Replacing residues in a minibinder against RNA polymerase subunit sigma-24

The target was RNA polymerase subunit sigma-24 from a Halobacteriovoraceae bacterium.

Target sequence: MNFNSSQFIERLRARDTKTLSELVEKYHQALYLGALKLKLSDDQAEEVVQATWSTFIENIENFQNRSHIRTYLFGIMYNKVKEQWRSNKRYTLEHNQDLDFAFTENGDYRSSPMNPDIWLQSSQFLDLLEKELQLLPENQRLAFTLKEVLGEKTEDICKILDITNTHLGVLIYRAKNQLRIRIEKQYVIK

Starting binder sequence: DLEEMLEIIEEKIKELEEMSDDDEDKEFLDKLYEKYREIKREFKEFIKNKNDDSDEEEILEKLRKLKAILWALYIFFRLRSKQ

Modelled complex:
């Protein structure tokens, strides 16, 4: 089935129930698993993907058929993931007073240099990396996670996020720089 | 849980049947109800036989897809009423 044929898109715009069901059958599991890989809970992933379908359906007339329909769907889904990340941050900050007190104390002084390759082999490092990823600006977090953690191709990321290769490079560079600085301050190697 | 998801799916199918006024949509909803009943039979067999975890995940995947289809159709039907 060619989901980008003009016949298929016209049937979607006409709100044909069989056509919509075929599209959902094809992509729902991939969207759901994608949301789980971006560190949403089962309930959050289901909620995000449900909202993805709502947004797609409500805006089907805005789909100009210039990109693969999968690319368009994943773009919507990643925006919804960022919304969920924002909600999670507000909840965490409002309900975790111990973090506030820890931040008012001086952190341990750390002496560089540190070898990032050695750090990538440690389970403690991976936990710290995930914690620090959650503190990045959302576009930097998303770009870094897709490229460096999930191994998605640069070309695909650019199409899905609707950004240039140069912009993606800037987001990843900033993410790496912030992660390195913050991890070196908190991770003690003697 | 699987039992709660089955109840939600059945209720949504009934809701969509009441919202539809097109014979083609009603026929399609009948096909979805048949698919629901097939998955429900698979669930009852799973409970009776205590099959492995891979059978449970397969049932869950089918239910998630059916629930998603019903949600998408619900949005279509609501948009028709707003015209």
């Amino acid at each position: 089935m060619n989901f980008n044929s003009s016949q298929f898109i016209e049937r979607l715009r006409a709100r044909d129930t069989k056509t919509l069901s075929e599209l959902v059958e094809k992509y729902h599991q991939a969207l759901y698993l994608g949301a789980l890989k971006l560190k949403l809970s089962d309930d959050q992933a289901e909620e995000v993907v449900q909202a993805t379908w709502s947004t797609f359906i409500e805006n089907i007339e805005n789909f100009q058929n210039r990109s693969h329909i999968r690319t368009y769907l994943f773009g919507i889904m990643y925006n919804k993931v960022k919304e969920q990340w924002r909600s999670n941050k507000r909840y965490t900050l409002e309900h975790n007073q111990d973090l506030d007190f820890a931040f008012t104390e001086n952190g341990d002084y750390r002496s560089s240099p540190m070898n990032p390759d050695i750090w990538l082999q440690s389970s403690q490092f991976l936990d710290l990396l995930e914690k620090e990823l959650q503190l990045l600006p959302e576009n930097q977090r998303l770009a870094f996670t897709l490229k460096e953690v999930l191994g998605e191709k640069t070309e695909d990321i650019c199409k899905i996020l609707d950004i240039t290769n140069t912009h993606l490079g800037v987001l990843i560079y900033r993410a790496k720089n912030q992660l390195r600085i913050r991890i070196e301050k908190q991770y003690v190697i003697k | 849980d699987l039992e709660e998801m089955l109840e939600i799916i059945e209720e949504k199918i009934k809701e969509l049947e009441e919202m539809s006024d097109d014979d083609e949509d009603k026929e399609f909803l009948d096909k979805l109800y048949e698919k629901y009943r097939e998955i429900k039979r698979e669930f009852k067999e799973f409970i009776k036989n205590k099959n492995d975890d891979s059978d449970e995940e397969e049932i869950l995947e089918k239910l998630r897809k059916l629930k998603a289809i019903l949600w998408a159709l619900y949005i279509f039907f609501r948009l028709r009423s707003k015209q």

All structures and binding outcomes described here were predicted by computer, not measured.

The first trial made the replacement I69E in the binder's third helix, where isoleucine rested against the target's S21 and V24. Predicted binding deteriorated sharply, and the model could no longer place the binder with confidence. A charged carboxylate pressed against a valine would give up water with little in return, which may explain the loss. The starting design remained the baseline, the best design so far.

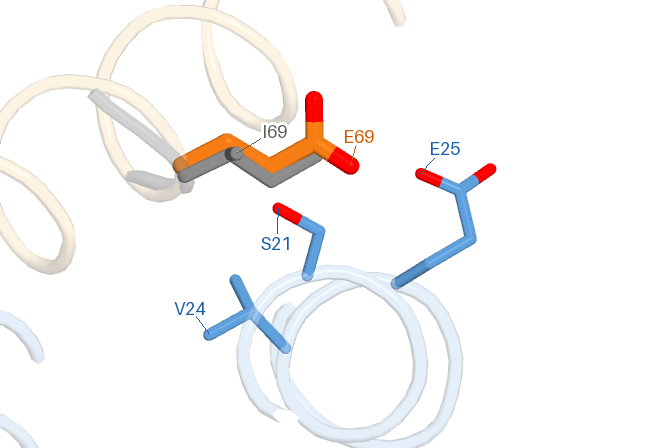
I69E beside target S21, V24 and E25, with the old side chain in gray, the new one in orange and target residues in blue. Here and below, any dashes link polar atoms that lie close in one sampled model; the discussion ignores those that don't recur across predictions.

Next came A68G, at the neighboring alanine, which lay against the target's H28. With this replacement in place, the binder was predicted to outbind the baseline. The glycine only grazed target V24 and H28, but the backbone of binder R64 gained a hydrogen bond to H28. Glycine usually costs a helix some stability, yet removing the methyl group may have let the histidine settle closer. A68G was carried forward into the baseline.

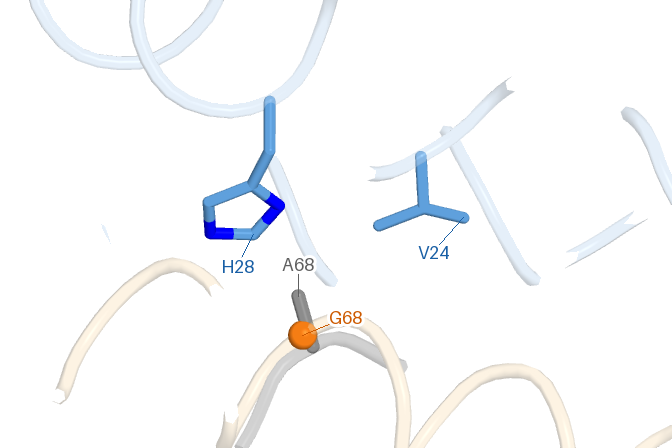
A68G with target V24 and H28.

I69R returned to the binder isoleucine that touched target S21 and V24. Judged against the baseline, it conferred greatly diminished predicted binding, with no reliable bound arrangement. Both charges had now fared badly here, suggesting that the site needed a nonpolar side chain and that the sign of the charge mattered little.

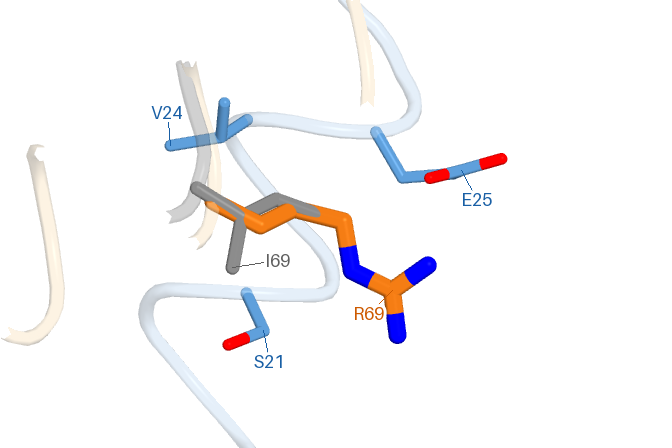
I69R laid onto the earlier design's pose, with target S21, V24 and E25.

R64M replaced a third-helix arginine that leaned on the target's Y32 and hydrogen-bonded to H28 through its backbone. Were the binder to take on this replacement, the expected result would be a large loss of binding, and the variant yielded no trustworthy complex. Methionine offers the same backbone groups, so the cause probably lay in the side chain. Arginine's flat, charged tip can pair with aromatic rings and polar groups in ways methionine cannot.

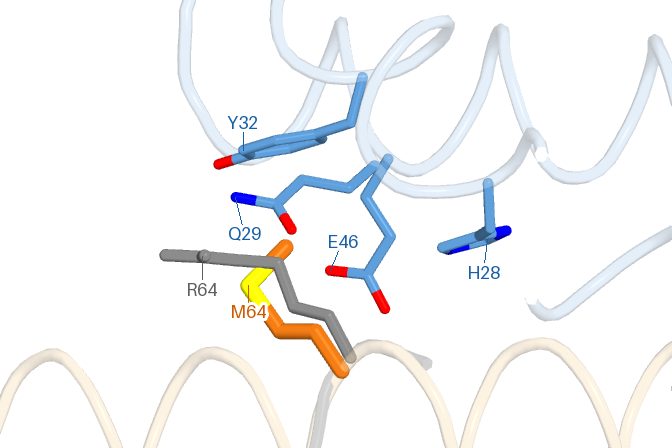
R64M with target H28, Q29, Y32 and E46.

The following trial was F76N, farther along the same helix, where phenylalanine contacted target R15, D16, L20 and I57. The computed verdict was a greatly improved binder. Asparagine hydrogen-bonded to both the backbone and the side chain of R15, while staying in contact with that residue and L20. Elsewhere, binder L79 gained contact with target E58, and binder F77 loosened its hold on target T17. R15 sits in a loop, and a small amide probably satisfied its polar groups better than a bulky ring had. F76N joined A68G in the baseline.

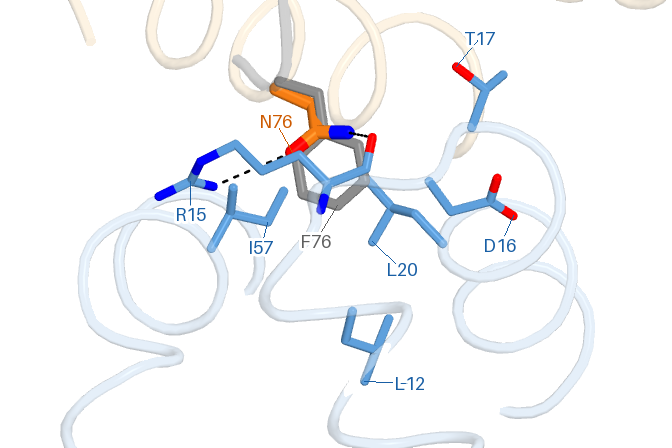
F76N with target L12, R15, D16, T17, L20 and I57.

I69V shortened the binder side chain facing target S21 and V24 by one carbon. Predicted binding remained comparable. Valine kept both contacts and also touched target E25. It shares isoleucine's branched, nonpolar character, which was apparently enough here. The baseline stayed unchanged.

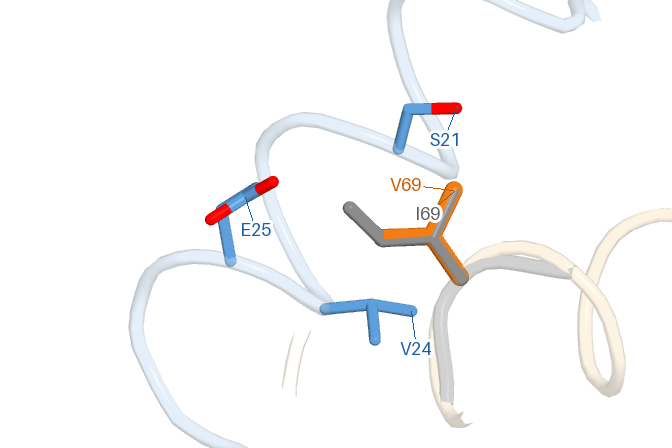
I69V with target S21, V24 and E25.

D1S altered the binder's first residue, a loop aspartate with no lasting contact with the target. In the model, this variant matched the baseline. Serine made no regular contact either, so the lost charge was presumably too remote to matter, and the replacement was not kept.

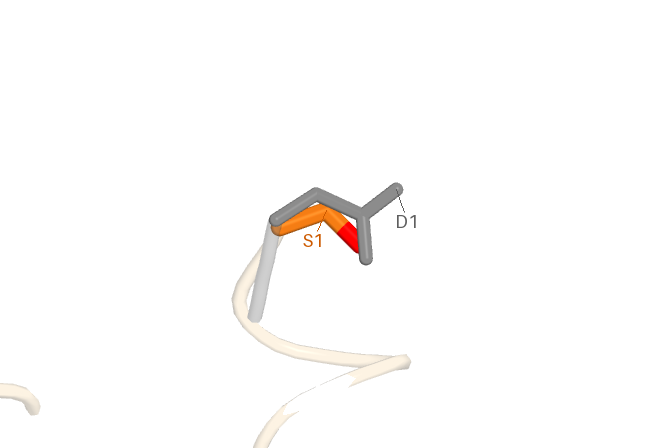
D1S, with no target residue close enough to be drawn.

I47E put a charge into the binder's second helix, at an isoleucine that did not engage the target. Compared with the baseline, it conferred essentially no change in predicted binding, and was set aside. The glutamate also stayed clear of the target. The same substitution had been very costly at binder position 69, so the difference most likely lay in the surroundings.

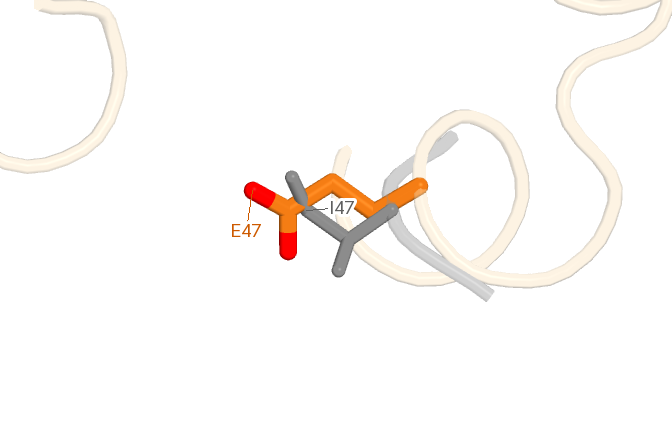
I47E, with no target residue near enough to show.

K48R exchanged the adjacent binder lysine, likewise away from the interface, for arginine. Adopting it would be expected to leave binding about the same. The positive charge was preserved and the arginine found no partner on the target, so the baseline kept its lysine.

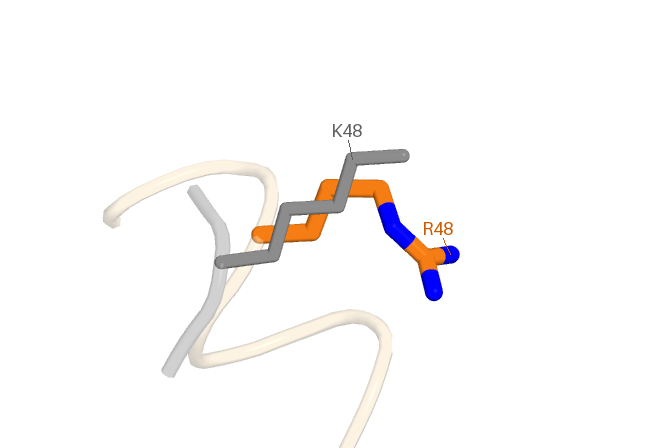
K48R, with no target residue within drawing range.

L79V came near the end of the binder's third helix, where leucine touched target R15, I57 and E58. The prediction was an equivalent binder. The shorter valine retained R15 and E58 but lost I57, which binder N76 now contacted, and binder R64 gained a hydrogen bond to target Q29. These shifts may have offset one another. Leucine stayed in the baseline.

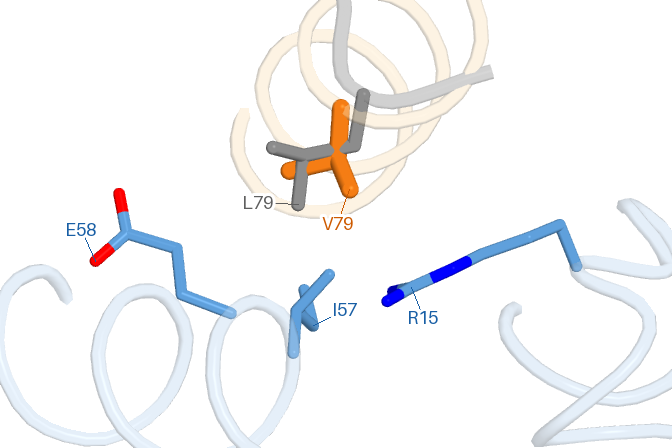
L79V with target R15, I57 and E58.

I69L moved the branch point of the binder side chain that met target S21 and V24. Modelled binding afterward was comparable, and the replacement was not retained. Leucine preserved both contacts. Binder K65 gained contact with target Q29 and binder N76 with target I57, while binder R64 lost its backbone hydrogen bond to H28 and binder A72 drew away from L20. Across the variants at position 69, nonpolar character seemed to matter more than exact shape.

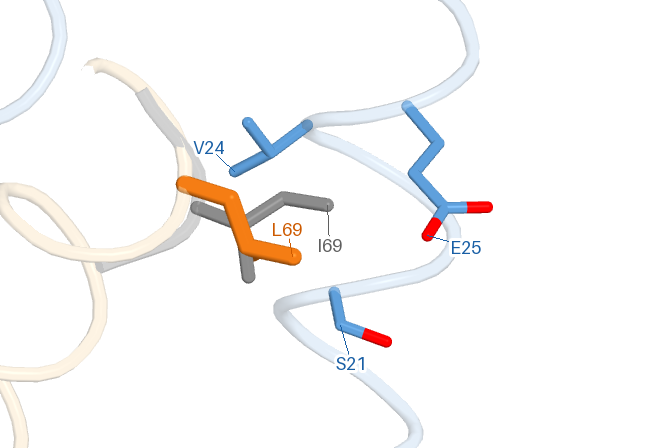
I69L with target S21, V24 and E25.

K67A trimmed a third-helix lysine that lay against the target's E46 and formed a salt bridge with it. With alanine in place, the binder appeared in the prediction to equal the baseline. Position 67 lost its contact with the target, while binder R64 gained a hydrogen bond to target Q29. The salt bridge may have been worth little, as is common for ion pairs exposed to water, or the new bond may have compensated. The baseline was left as it was.

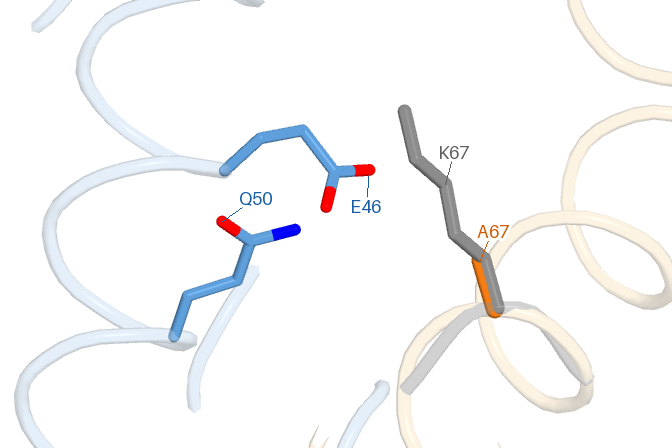
K67A with target E46 and Q50.

K65N replaced another lysine on that helix, one that merely brushed target E25, H28 and Q29. Set against the baseline, it made no appreciable difference to predicted binding and was not carried forward. Asparagine formed a hydrogen bond to the backbone of Q29. Such a bond may simply replace one to water, bringing little net gain.

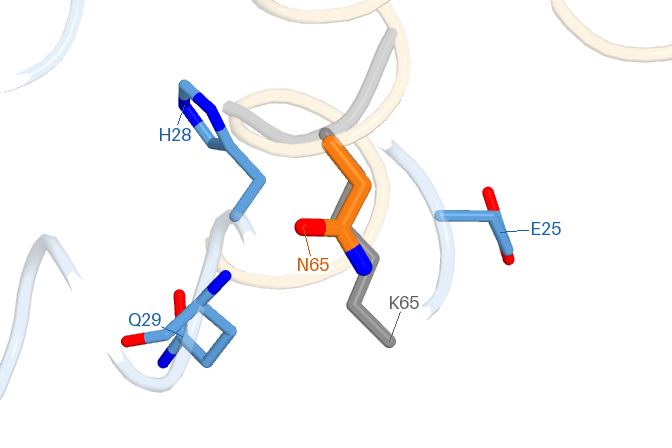
K65N with target E25, H28 and Q29.

I75M lengthened a third-helix side chain that rested on the target's I57. Were the binder to take it on, no real change in binding would be expected. Methionine spread across target S54, I57 and E58, and binder R64 gained a salt bridge with target E46. Either nonpolar residue could evidently cover I57, and the extra reach may have been offset by the cost of ordering a flexible chain. Isoleucine was kept.

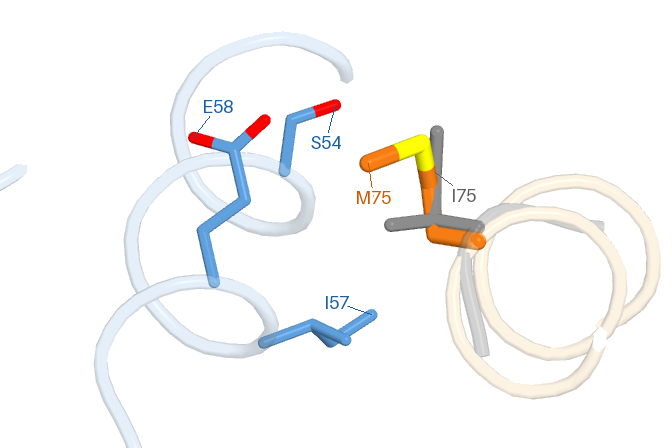
I75M with target S54, I57 and E58.

The next trial was A72M, at a third-helix alanine that sat against the target's L20. The computed verdict was an impaired binder. Methionine reached target L20, S21, V24 and I57, but binder N76 lost its hydrogen bond to the side chain of target R15, and binder R80 lost contact with R15. The added bulk may have propped the end of the helix away from that loop. The baseline kept alanine.

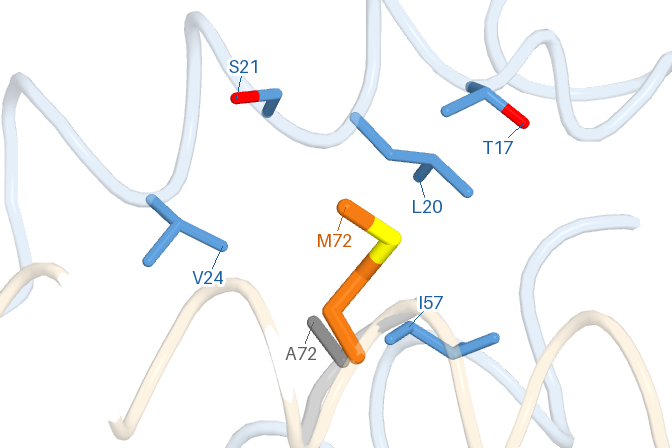
A72M with target T17, L20, S21, V24 and I57.

K65R revisited the binder lysine that lightly touched target E25, H28 and Q29. Predicted binding after this replacement remained comparable. Arginine lay along E25 and formed a salt bridge with it, and binder I69 also came into contact with E25. As with asparagine, a new polar interaction brought no clear benefit, perhaps because water competed for it. The baseline did not change.

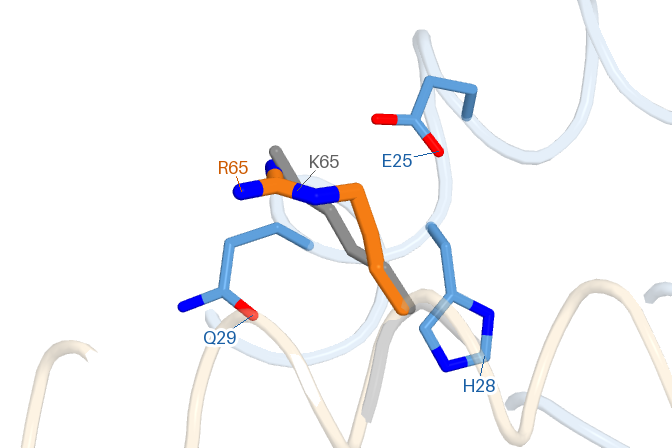
K65R with target E25, H28 and Q29.

F77V shrank a third-helix phenylalanine that by now only skimmed the target's T17. With valine in place, the binder was predicted to underperform the baseline, so phenylalanine stayed. Valine made no sustained contact with the target. Losing so faint a contact does not readily explain the result, although the ring may have supported the binder's own fold, and valine is less favorable in a helix.

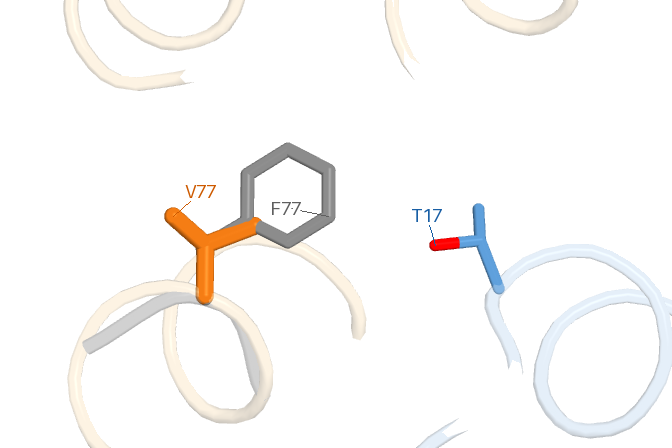
F77V with target T17.

A72L placed a branched side chain where the binder's alanine met target L20. Judged against the baseline, it conferred diminished predicted binding and was not adopted. Leucine touched target L20, V24, W53 and I57, while binder I69 gained contact with E25 and binder N76 with I57. However, binder R80 again lost contact with target R15. Both larger residues at position 72 thus touched more of the target yet fared worse, consistent with a site too tight for their bulk.

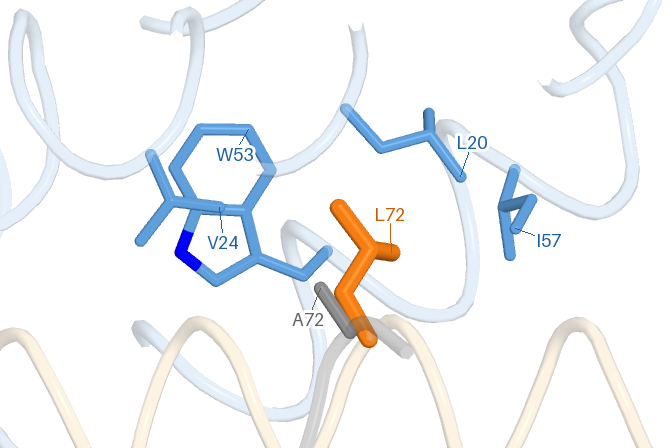
A72L with target L20, V24, W53 and I57.

The best design overall carried A68G and F76N. It had a confidently modelled interface and was predicted to bind far better than the starting design.

Final binder sequence: DLEEMLEIIEEKIKELEEMSDDDEDKEFLDKLYEKYREIKREFKEFIKNKNDDSDEEEILEKLRKLKGILWALYINFRLRSKQ

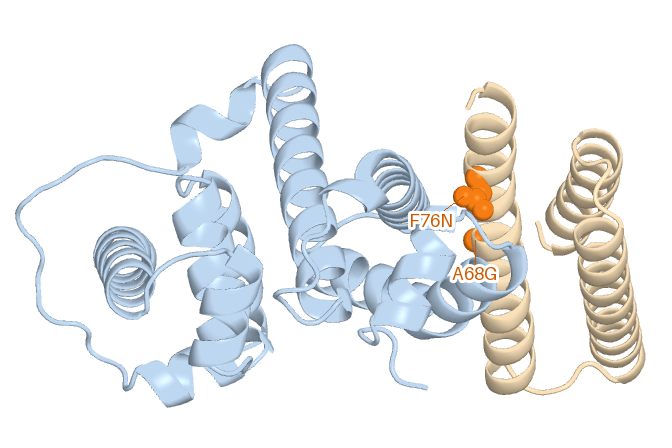
The whole final complex, with the target in pale blue, the binder in pale orange and side chains that differ from the start as orange spheres.

Against this target, the predictions favor a binder whose third helix lies close to the surface, with small residues where space seems tight: glycine at 68 beside target H28, and alanine at 72 against target L20. They favor isoleucine, valine or leucine at binder position 69, over target S21 and V24, and arginine at 64, by target H28 and Y32. The largest predicted gain came from asparagine at binder position 76, hydrogen-bonding to the target's R15. Binder positions 75 and 79, near target I57 and E58, accepted the nonpolar alternatives tried.

Other binder residues contributed to the modelled interface but were never varied, so their importance remained untested. W71 hydrogen-bonded to target Q50 and S54, L73 touched target T17, and R80 touched target R15. From the second helix, D25 hydrogen-bonded to target T17, F28 covered target T17, K18 and S21, and K35 paired with target E25, while E61 in the third helix met target Q29.

The predictions argue against a charge at binder position 69, methionine at 64, added bulk at 72 and valine in place of F77. Adding or removing polar contacts at 65 and 67 changed little, as did replacements away from the interface. Overall, they favor a close fit with well-matched chemistry over simply touching more of the target.